# Side-chain swaps in a nanobody designed against ClpS

The target was the bacterial ATP-dependent Clp protease adapter protein ClpS.

Target sequence: MSIKDLTIEKTKTRLKEPKKYKVVMYNDDFTPMDFVVYILVNIFRKKHDDATNIMMKVHKEGSAVVGTYSYDIAVTKVEKANFLAKEEGFPFKIKVQEA

Starting nanobody, numbered sequentially rather than by an antibody scheme: QVQLQESGGGLVAAGGSLRLSCAASGNLFDFSKMGWYRQAPGKERELVASITVFGSTYYADSVKGRFTISRDNAKNTVYLAMASLKPEDTAVYYCAAVIDLDVSVSDILPGDVDYWGQGTQVTVSS

A model of the two together, with the target as the first chain:
């Protein structure tokens, strides 16, 4: 599956200002904490301290919001994260939700 | 900037073993997918093995079970342990680094490689 196949069809009825979407990361028992921080820094562009705090919140609370983005950006970032997790074989969970 | 320096090549009898090393300088090794390519005389450069940032590996069918790629991020070094060597393994072996996170380790084409080493000769005598 290519990035082009994931192009989002846009509708003419979109609001004047783009709707925002949140990206939510979920805890699991197998994904290494170092991988989580790596994703947050390199895909979601978090400073290392912020990435560590998000990672700890995911671990402690079961999930955390990583950030808020337009739909296309949120989907692209989530797909990159899922690709890297699949390549490493981690059961990593991260999803786009309406804000 | 990344500079790659291979070592460990040489002449070895068929059935023998060698371990290649590739030392990386610069600040991007921890973020790079790494690979080993080889080029025999008159042939195209081909991917032999590759490794993700977190250690998952890919091997060409011709070397599976005989070669092992590994990385030591503390030493900024990637290794290729070669066992049960065959005359067909004779080639110049090149270390490669790929910065682009979207490139799959199983599909790294030569054009996807951001940095190449200078190469080290491996010669397997029959």
């Amino acid at each position: 599956m290519s990035i082009k196949d994931l192009t989002i069809e846009k509708t003419k009825t979109r609001l004047k200002e783009p709707k925002k979407y949140k990206v939510v990361m979920y805890n699991d028992d197998f994904t290494p904490m170092d991988f989580v921080v790596y994703i947050l820094v390199n895909i979601f562009r978090k400073k290392h301290d912020d990435a560590t705090n998000i990672m700890m919140k995911v671990h402690k609370e079961g999930s955390a919001v990583v950030g808020t983005y337009s739909y296309d950006i949120a989907v692209t970032k989530v797909e990159k994260a899922n690709f890297l997790a699949k390549e490493e074989g981690f059961p990593f969970k991260i999803k786009v939700q309406e804000a | 900037q990344v500079q790659l320096q291979e070592s460990g090549g040489g002449l070895v009898a068929a059935g023998g073993s060698l371990r290649l090393s590739c030392a990386a300088s610069g600040n991007l090794f921890d973020f790079s997918k790494m690979g080993w390519y080889r080029q025999a005389p008159g042939k195209e450069r081909e991917l032999v093995a590759s490794i993700t940032v977190f250690g998952s590996t890919y091997y060409a069918d011709s070397v599976k079970g005989r070669f092992t790629i590994s990385r030591d991020n503390a030493k900024n070094t990637v290794y290729l342990a070669m066992a049960s060597l065959k005359p067909e393994d004779t080639a110049v072996y090149y270390c490669a680094a790929v910065i682009d996170l979207d490139v799959s380790v199983s599909d790294i084409l030569p054009g996807d490689v951001d940095y190449w080493g200078q190469g080290t000769q491996v010669t397997v005598s029959s």

Every structure and binding outcome described here was computed, and none was measured.

## V to R at position 53

The first step swapped V for R in the binder's CDR2. The starting design had no reliable predicted pose, so V53 had no contacts to assign. The predicted binding call was a gain, and the variant became the parent sequence. R53 lay against the target's helical residue Y38 and hydrogen-bonded to it. A long side chain with a polar tip can do both, which may have helped settle the pose.

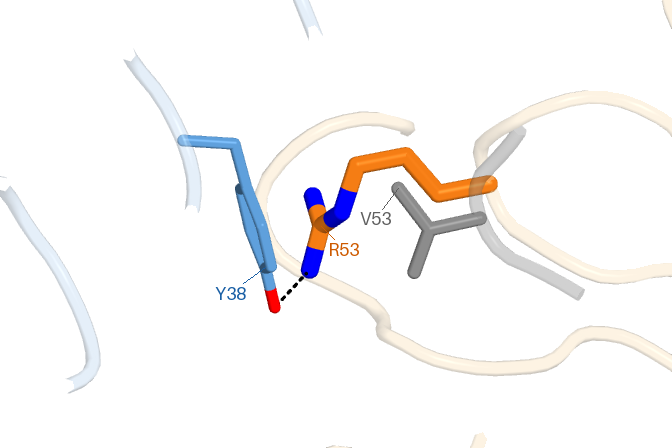
V to R at binder position 53 beside target Y38, with the old side chain gray, the new one orange and target residues blue. In every panel, a dashed line is a polar contact in that particular model; the text follows the consensus of the predictions, so the two can differ.

## S to R at position 104

In CDR3, S104 only grazed the target's helical residues F83 and E87. The binder bearing R was predicted to engage the target about as tightly as the parent sequence, which was retained. R104 rested on F83 but formed no salt bridge with E87. The cost of ordering a flexible side chain may have offset the added contact.

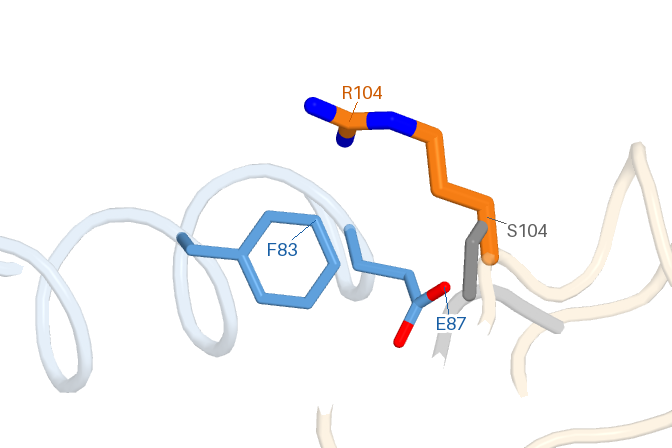
S to R at binder position 104, with target F83 and E87.

## S to P at position 104

The same serine, at the fringe of target F83 and E87, was next swapped for proline. Predicted affinity increased, and P104 was carried forward. Its ring sat against F83. Arginine had reached that residue without benefit, so the advantage probably came from proline's compact shape or its restraint of the loop backbone.

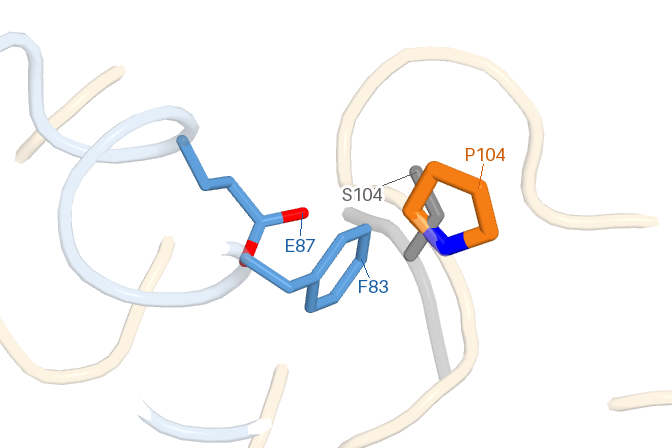
S to P at binder position 104, with target F83 and E87.

## D to Y at position 102

D102 in CDR3 made only marginal contact with target K80 and F83. Following the swap to Y, predicted binding was essentially unaltered, and the parent sequence stood. Y102 leaned on both residues, but the extra contact brought no evident return, perhaps because a large, rigid ring fitted the site imperfectly.

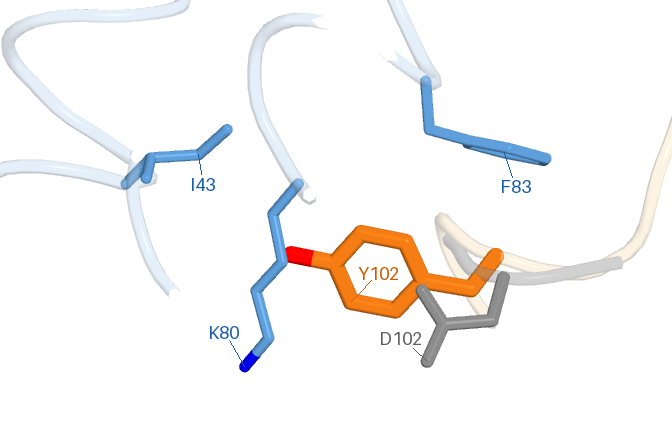
D to Y at binder position 102, with target I43, K80 and F83.

## T to S at position 52

T52 in CDR2 lay against target E87 and E88 and hydrogen-bonded to E88. In the modelled complex, the swap to S reduced affinity, and it was dropped. S52 kept the hydrogen bond but lost the close packing, while binder S56 gained a hydrogen bond to the E87 backbone. A hydroxyl without threonine's methyl group may have left the loop less favorably seated.

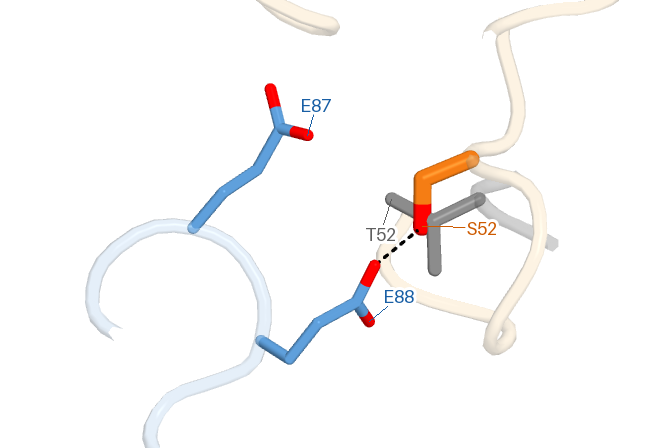
T to S at binder position 52, with target E87 and E88.

## R to P at position 53

R53 met target Y38 through both packing and a hydrogen bond. The predicted call for proline was a loss, so arginine stayed. P53 only brushed Y38 and E88. Elsewhere in the binder, F31 reached Y38, L101 reached L84, and the F54 backbone hydrogen-bonded to E88. These additions apparently could not replace arginine's hold on Y38.

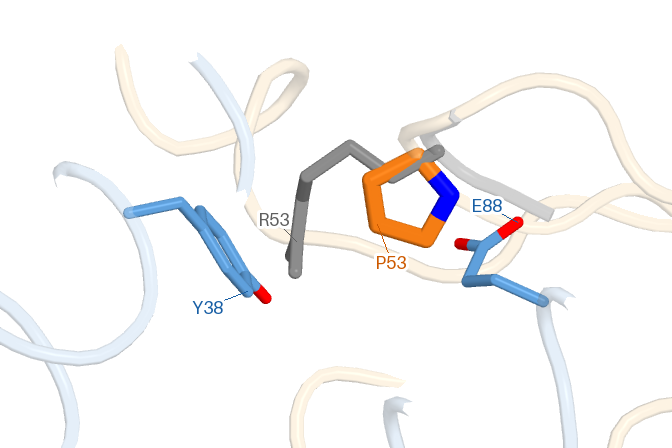
R to P at binder position 53, with target Y38 and E88.

## P to L at position 104

P104 rested on the ring of target F83. The binder bearing L was predicted to engage the target less tightly than the parent sequence, and proline was kept. L104 also contacted F83, so the contacts did not explain the difference. The result supported the inference that proline contributed through loop shape rather than nonpolar surface alone.

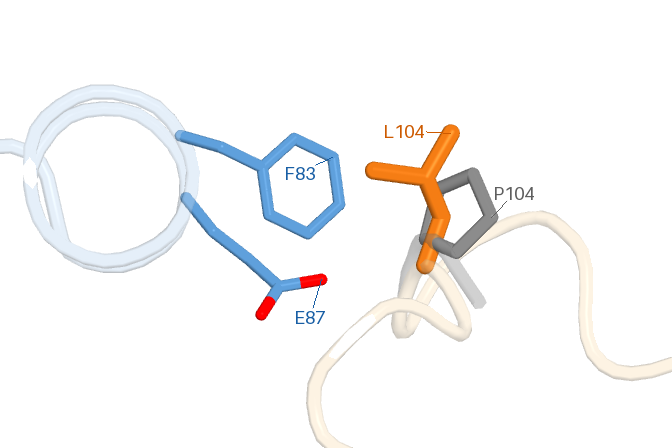
P to L at binder position 104, with target F83 and E87.

## D to L at position 102

This step returned to D102 and its faint contacts with target K80 and F83. With leucine there, computed affinity rose, and the variant became the parent sequence. L102 nestled against both residues. Lysine has a hydrocarbon stem beneath its charge, and together with F83 this plausibly favored a moderately sized, uncharged partner over either aspartate or bulky tyrosine.

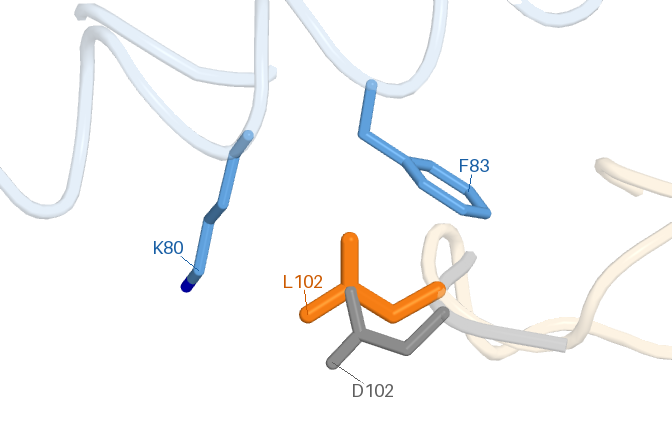
D to L at binder position 102, with target K80 and F83.

## L to D at position 28

L28 in CDR1 had no persistent contact with the target. Following the swap to D, predicted binding was enhanced, and D28 joined the parent sequence. It made no lasting contact either, leaving the gain unexplained by the interface. An indirect effect on loop conformation or overall charge was possible.

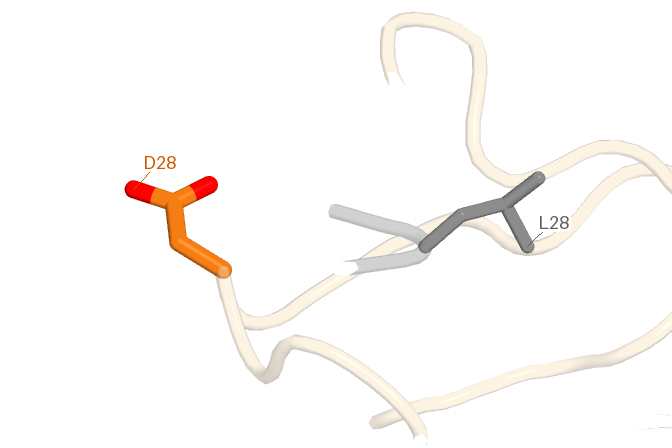
L to D at binder position 28, with the old binder laid onto the new pose and no target residue close enough to draw.

## V to M at position 103

V103 in CDR3 skimmed target F83 and E87. In the modelled complex, methionine was an affinity-reducing change, and it was discarded. M103 touched the same residues just as lightly, so the contacts offered no explanation. Valine's branched side chain may have supported the loop's shape better.

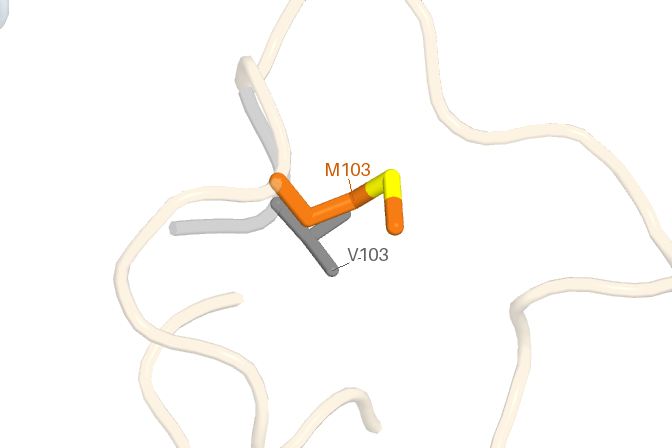
V to M at binder position 103, with no target residue close enough to draw.

## L to P at position 102

L102 lay against target K80 and F83. The predicted call for proline was a loss, and leucine remained. P102 kept only the F83 contact; binder L101 gained contact with I43, and S56 no longer pressed against E88. Losing K80 may have mattered, as may proline's backbone constraint at this point in the loop.

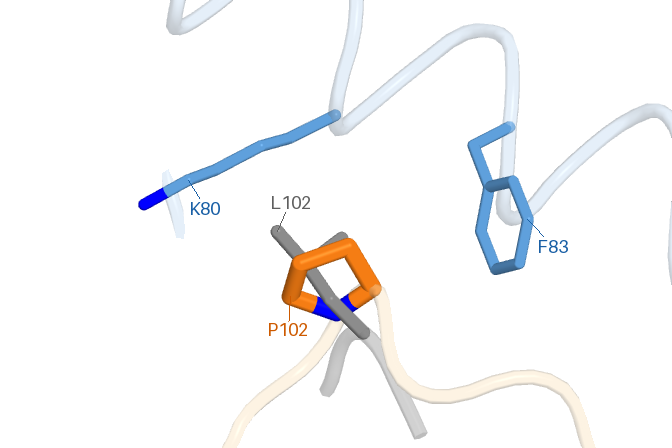
L to P at binder position 102, with target K80 and F83.

## L to T at position 102

The leucine spanning target K80 and F83 was next swapped for threonine. This binder was predicted to engage the target about as tightly as the parent sequence, which stayed in place. T102 contacted K80 but gave up F83. Set beside proline, it suggested that K80 contact or an ordinary backbone mattered more here than reaching F83.

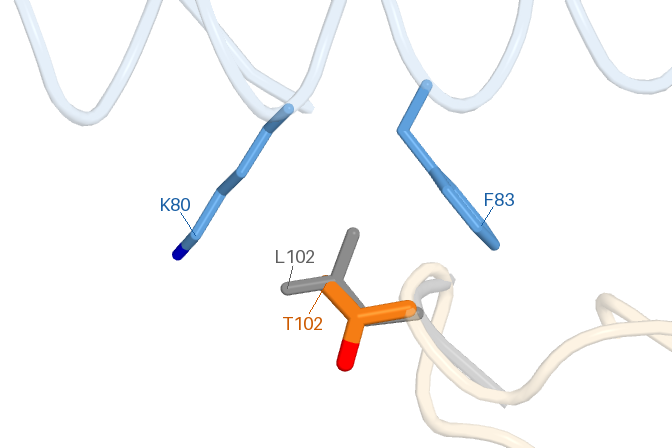
L to T at binder position 102, with target K80 and F83.

## T to A at position 52

T52 sat against target E87 and E88, with a hydrogen bond to the latter. With alanine, computed affinity roughly matched that of the parent sequence, and threonine was retained. A52 scarcely reached either glutamate, and binder S56 lost its hydrogen bond to E88. However, the backbones of R53 and F54 now bonded to E88, and F54 reached the target's loop residue F90. This rearrangement, not seen with serine, probably compensated.

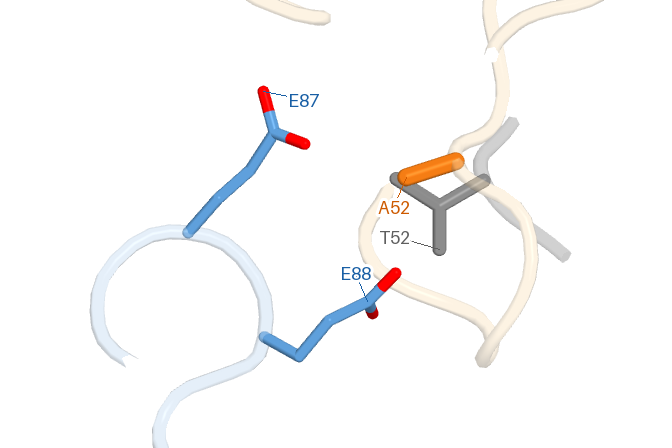
T to A at binder position 52, with target E87 and E88.

## S to T at position 56

S56 in CDR2 both hydrogen-bonded to target E88 and lay close against it. Following the swap to T, predicted binding was about the same, and serine stayed. T56 preserved the hydrogen bond without the packing, suggesting that the hydroxyl common to both residues was the more useful feature.

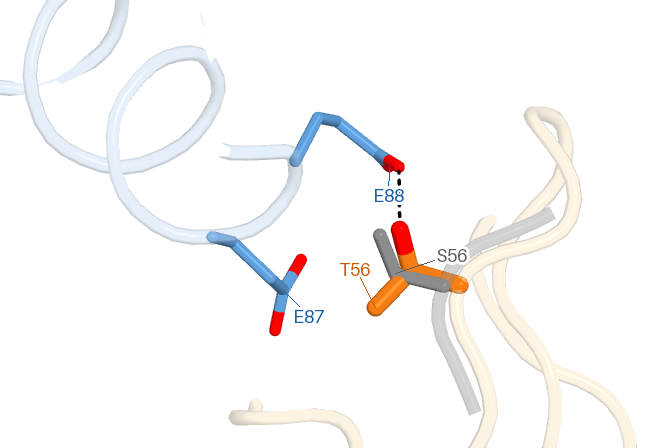
S to T at binder position 56, with target E87 and E88.

## L to I at position 102

Here L102, the partner of target K80 and F83, was swapped for its isomer. In the modelled complex the change was affinity-neutral, and it was not adopted. I102 kept both contacts, while binder L101 gained I43 and S56 lost its packing against E88. The site appeared tolerant of where the side chain branched.

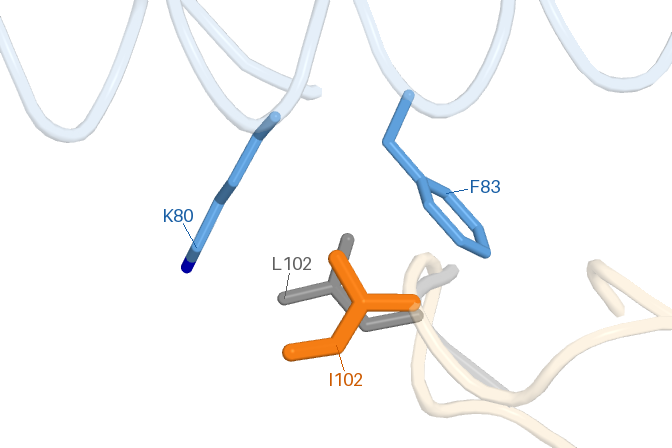
L to I at binder position 102, with target K80 and F83.

## F to M at position 54

F54 in CDR2 lay among target D34, F35, Y38 and E88. The predicted call for methionine was a loss, so phenylalanine was kept. M54 held F35 and E88 but lost D34 and Y38; again, binder L101 gained I43 and S56 eased away from E88. A slender, flexible chain probably could not cover this partly aromatic surface as a flat ring did.

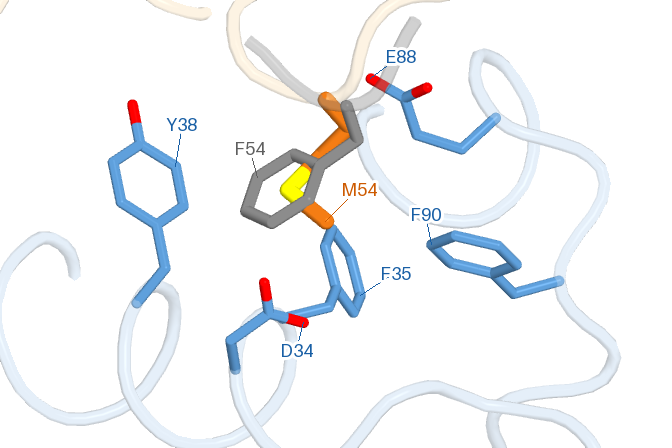
F to M at binder position 54, with target D34, F35, Y38, E88 and F90.

## The resulting design and the preferences of ClpS

The best design carried four swaps: L to D at position 28, V to R at 53, D to L at 102 and S to P at 104. It was predicted to bind far better than the starting nanobody, with a confidently modelled interface.

Final sequence: QVQLQESGGGLVAAGGSLRLSCAASGNDFDFSKMGWYRQAPGKERELVASITRFGSTYYADSVKGRFTISRDNAKNTVYLAMASLKPEDTAVYYCAAVIDLLVPVSDILPGDVDYWGQGTQVTVSS

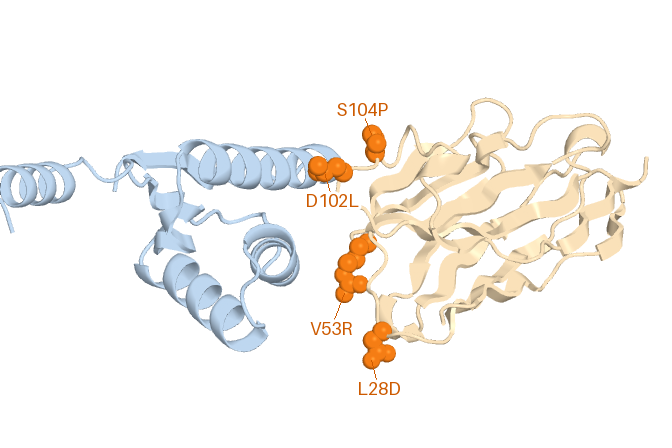
The final complex, with the target pale blue, the binder pale orange and side chains that differ from the start as orange spheres.

The site was largely helical. On its Y38 side, the predictions favored a long side chain at binder position 53, where arginine still lay against Y38 in the final model, and an aromatic ring at 54. Binder L101 bridged target Y38, N42 and L84, although it was never varied.

Target E87 and E88 attracted polar partners. Binder T52 and S56 hydrogen-bonded to E88, while the untested K33 and V105 held E87 through a salt bridge and a backbone hydrogen bond, respectively. Alanine was tolerated at 52, and threonine at 56.

Along target K80 and F83, the predictions favored a modest, branched, uncharged residue at binder position 102 (L, I or T) and proline at 104. They also preferred aspartate to leucine at 28, away from direct contact. They disfavored serine at 52, proline at 53 or 102, methionine at 54 or 103, and leucine at 104, and gave no reward for the bulk of tyrosine at 102 or arginine at 104.